Remodelling a nanobody against a winged helix-turn-helix regulator

What is the target? It is a winged helix-turn-helix transcriptional regulator from an unclassified Leisingera bacterium, and the chain shown may be only one domain of it. Proteins of this family typically bind DNA to control transcription.

Target sequence: MTDHSPEICRSECLLNGALEFFGDCWSLLIVRDLLQGPKQFSQILRMEEGISTGTLTNRLSRLVSLGVLARQVCENDRRAVSYELTDKGRALEPVLLEMALWMAEHTDTEFPPEDLEMLHGRAREICQTRMNRDG

What is the binder? It is a nanobody, a single antibody domain that reaches its target mainly through three loops, CDR1, CDR2 and CDR3. Residues are numbered sequentially along each chain shown.

Starting nanobody sequence: QVQLVESGGGLVQAGGSLRLSCAASGYTFSILSMGWFRQAPGKEREGVAAMFEFLGLTLYADSVKGRFTISRDKGKNTVYLQMDSLKPEDTATYYCAAAVARGRRGSSVHWGQGTQVTVSS

Computed backbone of the complex, before any changes:
Amino acid sequence: MTDHSPEICRSECLLNGALEFFGDCWSLLIVRDLLQGPKQFSQILRMEEGISTGTLTNRLSRLVSLGVLARQVCENDRRAVSYELTDKGRALEPVLLEMALWMAEHTDTEFPPEDLEMLHGRAREICQTRMNRDG
Amino acid sequence: QVQLVESGGGLVQAGGSLRLSCAASGYTFSILSMGWFRQAPGKEREGVAAMFEFLGLTLYADSVKGRFTISRDKGKNTVYLQMDSLKPEDTATYYCAAAVARGRRGSSVHWGQGTQVTVSS
Repeated sequence: MTDHSPEICRSECLLNGALEFFGDCWSLLIVRDLLQGPKQFSQILRMEEGISTGTLTNRLSRLVSLGVLARQVCENDRRAVSYELTDKGRALEPVLLEMALWMAEHTDTEFPPEDLEMLHGRAREICQTRMNRDG
Repeated sequence: QVQLVESGGGLVQAGGSLRLSCAASGYTFSILSMGWFRQAPGKEREGVAAMFEFLGLTLYADSVKGRFTISRDKGKNTVYLQMDSLKPEDTATYYCAAAVARGRRGSSVHWGQGTQVTVSS
């Protein structure tokens, strides 16, 4: 049997596979920042958590190779490179939202109840859209 | 001590515009969210618009989508609510609130005093 993916290092468990994609301290924070729209390397580098240039370079390269990000060169300035989420990458939004909601509900965090209601409403909206796909 | 100071409320005719401001001060740690809330007489308080820093997410109540815009001047730690196409139903006391981190984990909520917005028909 030679038909297994060389990318599966520990197991075929889907949760393990997700951790091999996103189980570091930086990959999902990069996704978080790019949910706001395309950004250049220098803009992502300024994240408050303080990622190094070497780490950012490595993580961006990996996320592009996994199809989570797309790297774009500006047509009018070839030195201007930006990164943006692909549709595959945008599909991580509900994952990030549920992680944030878990933190808000299960740790010593307080938010206005109306803010939690808005966040839960967003989660339901995403879930409803997924279940009601056109076609 | 964290303080939120609102300004910009007032009386305006239907179809008009107002811009509310909320300046935050006295915090040591990061602001995790800032938002606007409103309460009309005899009604429960409702969320109007909020920015969530931990996800880069801006959300609006359905009743104000397309008419209201929340924004932030991070250099001045000020959040704004631009209210356009105002309706008499928007009449309420508007409150600013922030969830502020307490070190690396935890947060607490802080509220402004409120500013009155009255939209006449």

Where does the nanobody sit? The target site combines helix surfaces (around Arg32 to Gln36, Glu93 to Met103 and Pro113 to Ile126) with a loop from Thr107 to Pro112. Greasy residues such as Leu96, Leu97 and Phe111 lie near acidic ones such as Glu93, Asp108 and Glu114. Every structure and every binding outcome here is computed, and none has been tested at the bench. The starting nanobody is the first "best design so far".

What happens when CDR2 takes L55D/G56R and CDR3 takes R102V?
Prediction: this mutant is expected to be a much weaker binder, so the starting design stays. Leu55 rests against target Leu96 and Leu97, Gly56 lightly meets Gln36, and Arg102 forms a salt bridge with Asp108. The model finds no dependable placement for the mutant. A likely reason is that two replacements mismatch polarity or charge: an acid faces leucines, and a neutral valine faces an aspartate.

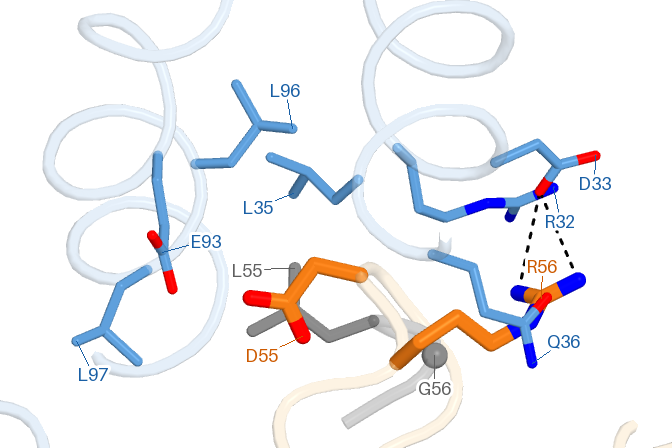
Close-up of L55D and G56R near target Arg32, Gln36, Glu93, Leu96 and Leu97, with the old side chains gray, the new ones orange and the target's residues blue. The close-ups each come from a single predicted structure, whose polar contacts are dashed; the text goes by what most predictions agree on, which may be fewer bonds.

How does CDR3 respond to R105F/S107A/V109I?
Prediction: affinity is much lower than for the best design so far, which is kept. In that design Arg105 has no steady target contact, Ser107 hydrogen-bonds with Asp108 and Glu110, and Val109 lies against Glu110, Phe111 and Pro112. The mutant's pose is unreliable, so its contacts cannot explain the result, and V109I is a mild change on paper.

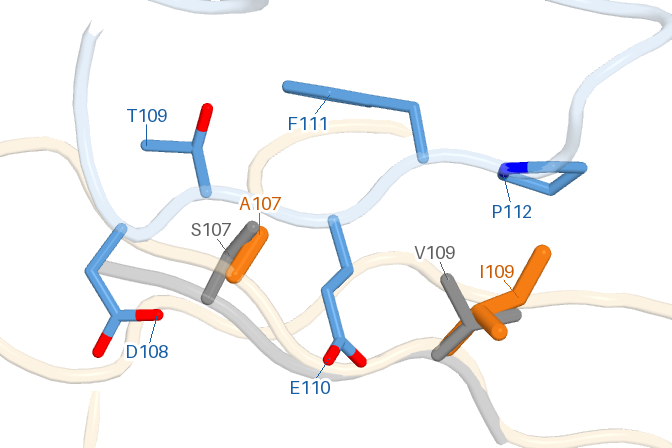
Close-up of S107A and V109I, laid onto the earlier design's pose, near target Asp108, Thr109, Glu110, Phe111 and Pro112.

What if CDR3 carries A99R/R102T/G106S instead?
Prediction: a much weaker binder is expected, and the starting design remains the best. There, the small Ala99 sits against target Phe111, Arg102 pairs with Asp108, and Gly106 lightly meets Asp108 and Thr109. No trustworthy pose emerges for the mutant. Threonine has no charge with which to replace the salt bridge, which may contribute, though the bulky arginine at 99 could matter as much.

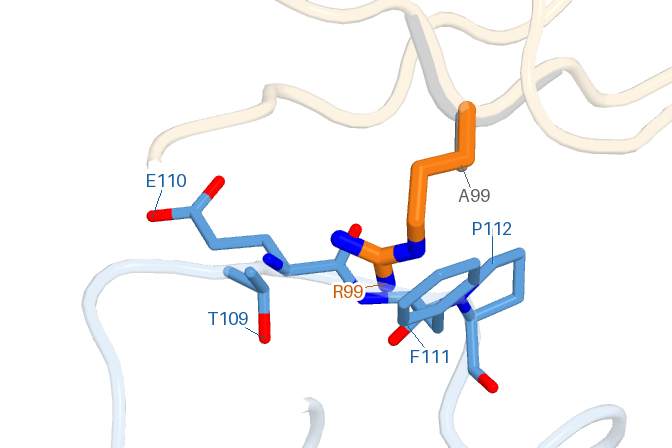
Close-up of A99R, laid onto the earlier design's pose, near target Thr109, Glu110, Phe111 and Pro112.

What does L57Y in CDR2 do alongside R105F/S107A in CDR3?
Prediction: this mutant is expected to be a stronger binder, and it becomes the best design so far. Leu57 only grazes Glu93 and Leu119, whereas Tyr57 hydrogen-bonds to Glu93 and lies against Leu97, Leu119 and Arg122. Phe105 gains contact with Met103. Ala107 gives up the serine side chain's hydrogen bond but keeps the backbone ones to Asp108 and Glu110. Tyrosine, both aromatic and polar, plausibly suits this mixed patch, but the three replacements are not separated. The gain comes despite losing the Ser30 hydrogen bond to Glu48.

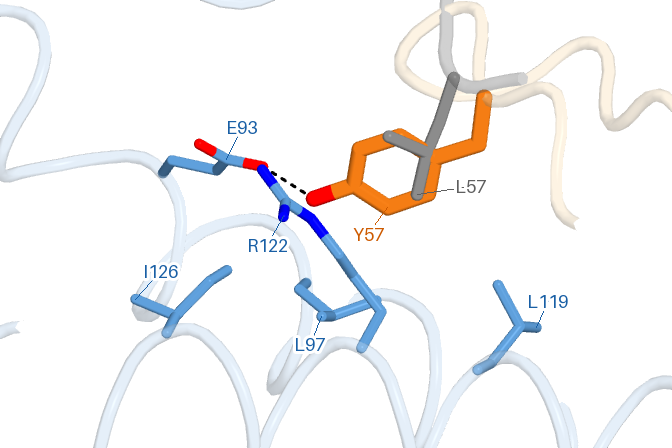
Close-up of L57Y near target Glu93, Leu97, Leu119, Arg122 and Ile126.

Can S30N in CDR1 and G106T/V109I in CDR3 be added to that?
Prediction: affinity is higher again, and all three replacements are carried forward. Asn30 has no steady target contact. Thr106 now meets Glu110, while Ile109 touches Pro112 and Glu114 where Val109 touched Glu110, Phe111 and Pro112. The whole pose shifts, bringing Leu55 against Leu35 and costing Phe37 some contacts, so no single replacement can claim the gain. Notably, R105F, S107A and V109I, which failed as a trio in the starting design, now sit together in the best design so far, which suggests that their effect depends on the surrounding sequence.

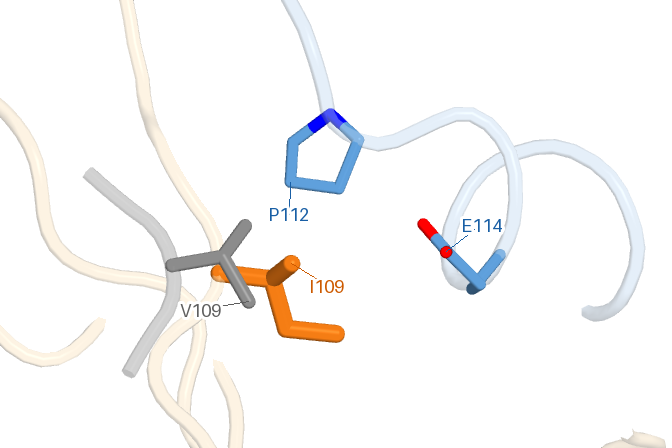
Close-up of V109I near target Pro112 and Glu114, with the old binder laid onto the new pose.

What follows from E53Y in CDR2 with T106H/A107S in CDR3?
Prediction: the mutant is a much weaker binder by the model's estimate, and the best design so far is unchanged. Glu53 only grazes Gln36, Thr106 rests against Glu110, and Ala107 touches Phe111 while its backbone bonds with Glu110. The mutant's placement is too uncertain to show which contact fails. Histidine is bulkier than threonine, so crowding near the loop is one possibility.

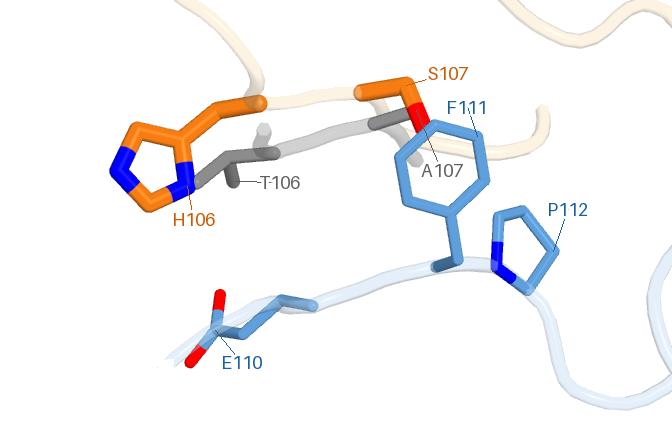
Close-up of A107S and T106H, laid onto the earlier design's pose, near target Glu110, Phe111 and Pro112.

And S33R in CDR1, L55N in CDR2 and A107P in CDR3?
Prediction: a far weaker binder is expected, so none of these is kept. In the best design so far, Ser33 hydrogen-bonds to Asp115, Leu55 lies against Arg32, Leu35 and Leu96, and Ala107 bonds through its backbone with Glu110. The model cannot settle the mutant on the site. Polar asparagine is probably a poor substitute for leucine beside other leucines, although the proline and arginine are also drastic changes.

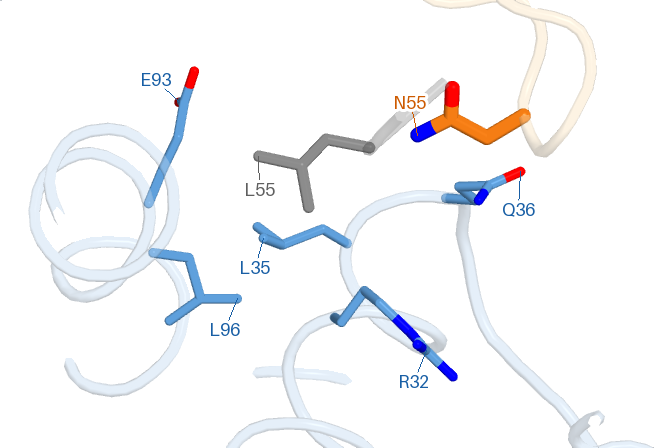
Close-up of L55N, laid onto the earlier design's pose, near target Arg32, Leu35, Gln36, Glu93 and Leu96.

How do G56N/Y57I in CDR2 and F105L in CDR3 fare together?
Prediction: affinity is much lower, and the best design so far stands. Gly56 makes only slight contact with Gln36, but Tyr57 holds Glu93 by a hydrogen bond and covers Leu97, Leu119 and Arg122, while Phe105 rests against Thr109. The mutant has no reliable pose. Isoleucine has no polar side-chain group to replace tyrosine's bond to Glu93, which may be part of the cost.

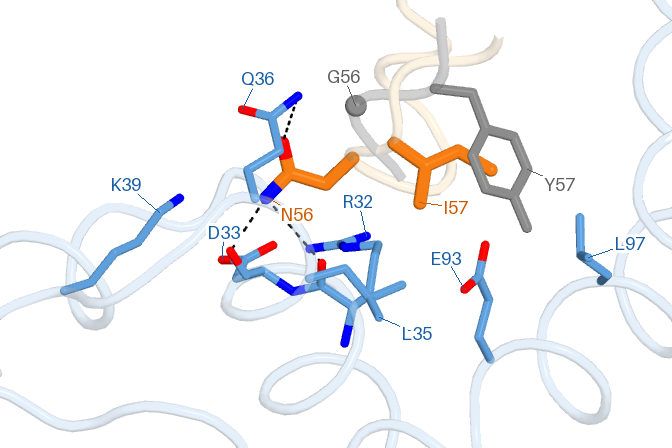
Close-up of Y57I and G56N near target Arg32, Leu35, Gln36, Glu93 and Leu97.

Does Y57I behave differently beside F105K/T106A in CDR3?
Prediction: this too is expected to be a much weaker binder, and nothing is carried forward. The tyrosine contacts with Glu93, Leu97, Leu119 and Arg122 are again at stake, along with those of Phe105 to Thr109 and Thr106 to Glu110. The pose is again unresolved. Loss of the aromatic, polar side chain at 57 is common to both mutants, but each also changes Phe105, so the blame cannot be assigned.

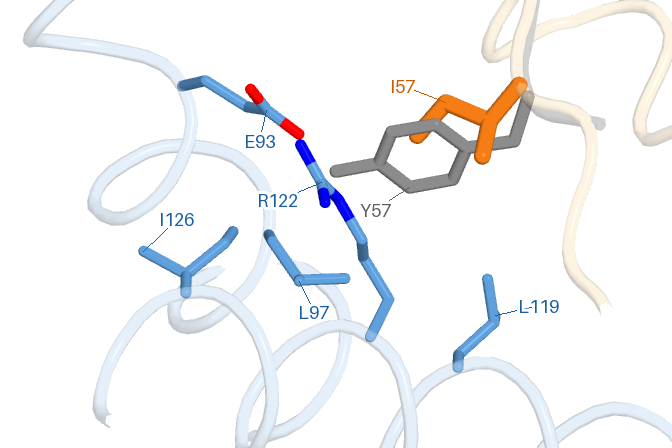
Close-up of Y57I, laid onto the earlier design's pose, near target Glu93, Leu97, Leu119, Arg122 and Ile126.

What about F29G in CDR1 with F54I/T58I in CDR2?
Prediction: the mutant is a stronger binder in the model and becomes the best design so far. Residues 29 and 58 have no steady target contact before or after. Ile54 keeps Ala100 but gives up Leu97. Elsewhere, Ser33 meets Phe111, Phe37 regains Pro112, and the backbone of Leu55 bonds to Gln36, while contacts to Met118 and Leu35 are lost. This mixed exchange does not clearly explain the gain.

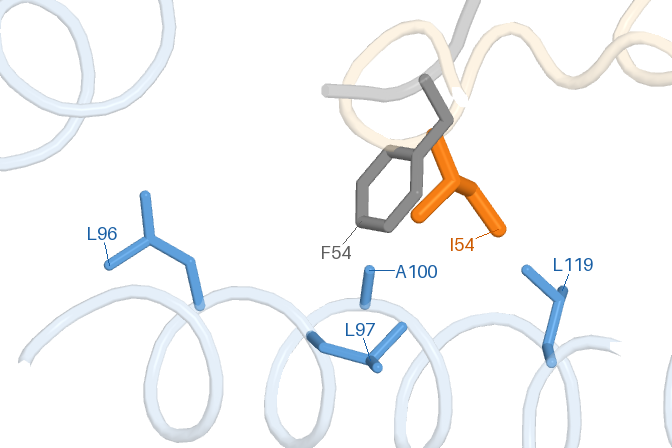
Close-up of F54I near target Leu96, Leu97, Ala100 and Leu119.

What if CDR2 takes I54F/Y57L and CDR3 takes A107S?
Prediction: a much weaker binder is expected, and the best design so far holds. Phe54 actually touches more, adding Phe111 and Leu119 to Ala100. Leu57, however, loses the hydrogen bond to Glu93 and only skims its neighbours. Ser107 gains a side-chain bond to the backbone of Glu110 but loses its contact with Thr109, and the Leu55 backbone bond to Gln36 disappears. Leucine's lack of a polar group probably contributes, but the size of the drop is not fully explained.

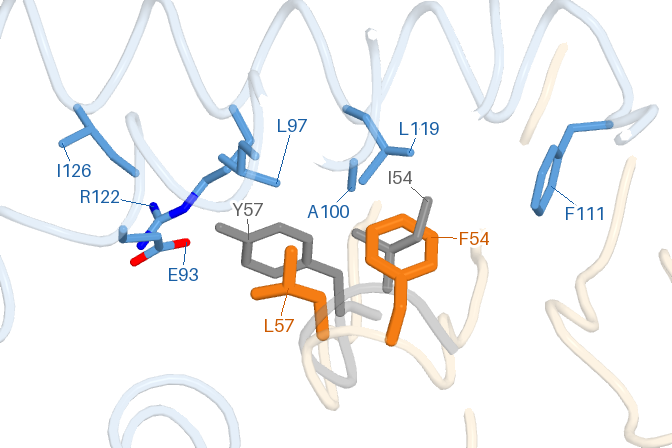
Close-up of Y57L and I54F near target Glu93, Leu97, Ala100, Phe111, Leu119 and Arg122.

How does CDR3 tolerate T106G/A107V/I109Y?
Prediction: affinity is far lower, so these replacements are dropped. In the best design so far, Thr106 rests against Asp108, Ala107 bonds through its backbone with Asp108 and Glu110, and Ile109 covers Glu110, Phe111 and Pro112. No dependable pose remains to compare. The larger tyrosine may not fit where isoleucine does, but the other two changes could be equally responsible.

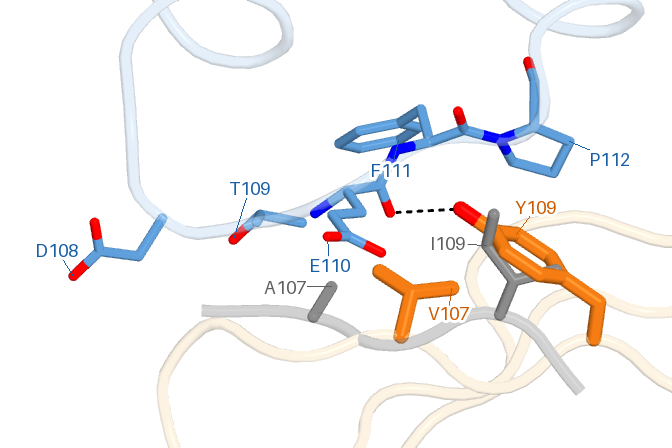
Close-up of I109Y and A107V near target Asp108, Thr109, Glu110, Phe111 and Pro112.

Can F52R/L59I in CDR2 and I109R in CDR3 exploit the acidic residues?
Prediction: the mutant is expected to bind much more weakly, and the best design so far is retained. Arg109 does form salt bridges with Glu114 and Asp115, but it loses Glu110 and Phe111. Arg52 drops Phe52's contacts with Asp115 and Leu119, and Ile59 loses Arg122. The pose shifts, and Arg45 loses its salt bridge with Glu114. The new charge pairs apparently do not repay the lost nonpolar contact.

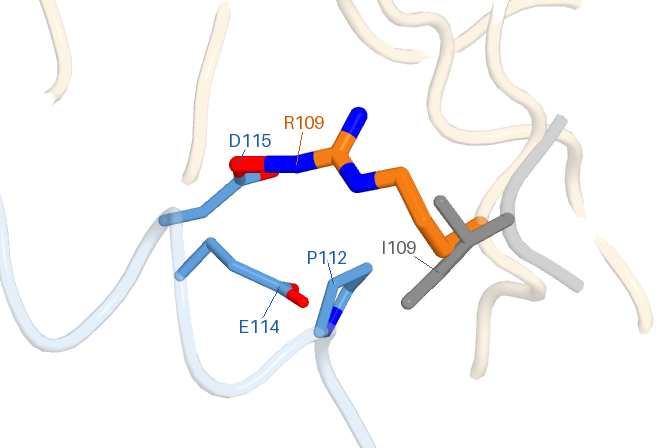
Close-up of I109R near target Pro112, Glu114 and Asp115, with the old binder laid onto the new pose.

What do A99N/F105Y/I109S do in CDR3?
Prediction: predicted affinity falls by a large margin, and the best design so far does not change. Asn99 keeps Phe111 and adds a hydrogen bond to Asp115. Tyr105 keeps Met103 but loses Thr107 and the backbone bonding with Asp108. Ser109 bonds to the backbone of Glu110 but no longer covers Phe111 and Pro112. Serine is small and polar, a likely poor match for those two nonpolar residues.

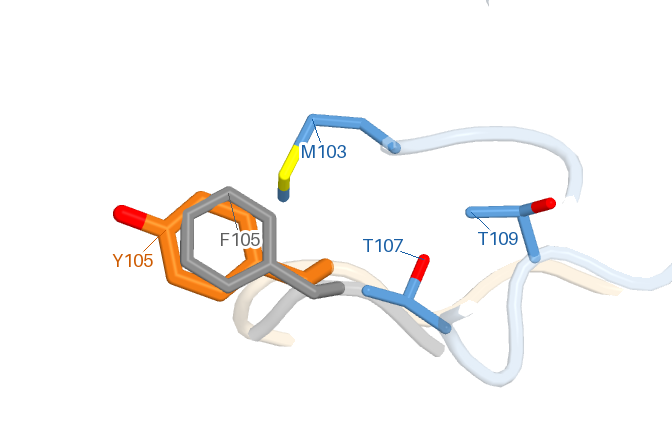
Close-up of F105Y near target Met103, Thr107 and Thr109.

What if N30S in CDR1 joins Y57L in CDR2 and A107S in CDR3?
Prediction: a weaker binder is expected, by a plain rather than a large margin, and the best design so far stays. Residue 30 matters little by contact: asparagine grazes Glu48 and serine has no steady contact. Leu57 loses the hydrogen bond to Glu93 and touches the patch only lightly. Ser107 keeps Thr109 and gains a side-chain bond to the backbone of Glu110. Losing tyrosine's polar, aromatic side chain is the likeliest cost, though it is not isolated.

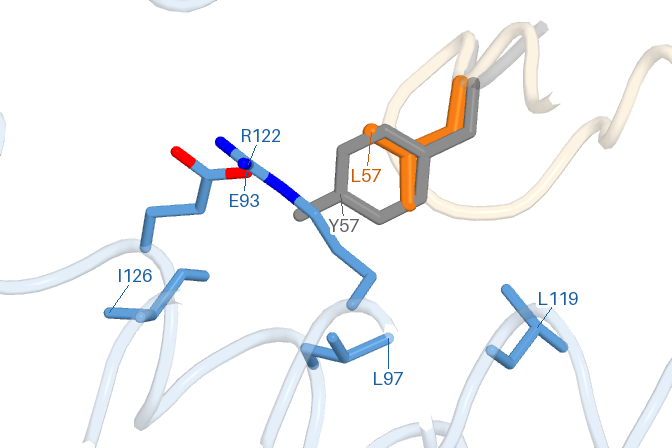
Close-up of Y57L near target Glu93, Leu97, Leu119, Arg122 and Ile126.

Which design ends up best? It is the one that gained F29G/F54I/T58I on top of the two earlier sets of accepted replacements, and it is predicted to bind far more strongly than the starting nanobody.

Final nanobody sequence: QVQLVESGGGLVQAGGSLRLSCAASGYTGNILSMGWFRQAPGKEREGVAAMFEILGYILYADSVKGRFTISRDKGKNTVYLQMDSLKPEDTATYYCAAAVARGRFTASIHWGQGTQVTVSS

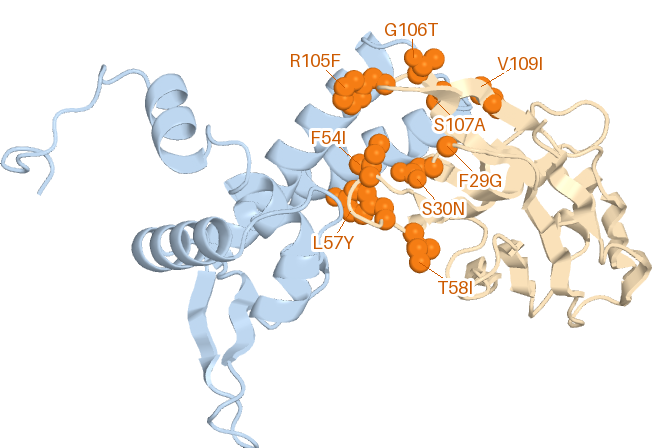
The whole final complex, with the target pale blue, the binder pale orange and the side chains that differ from the start shown as orange spheres.

What does this target want from a binder? The predictions favor a nonpolar residue at 55 beside Leu96 and Leu97, since both polar replacements there belong to much weaker mutants. They favor tyrosine at 57, which joins a hydrogen bond to Glu93 with broad contact; every mutant that swaps it for isoleucine or leucine is weaker, always in company with other changes. Phe52 and Leu59 cover Leu119 and Met118, and isoleucine at 54 does better in its setting than phenylalanine.

In CDR3, they favor a small residue at 99 against Phe111, an arginine at 102 for Asp108, and phenylalanine at 105. Threonine at 106 and alanine at 107 belong to the best design, where the backbone at 107 bonds with the target loop. At 109, a medium-sized nonpolar side chain suits Phe111 and Pro112, while tyrosine, arginine and serine all appear in much weaker mutants.

What should be avoided? The predictions speak against polar or charged side chains over the greasy patches, even when they gain a new salt bridge or hydrogen bond, and against removing the charge at 102. Because replacements always came in threes, these are leanings about positions, not proven single effects.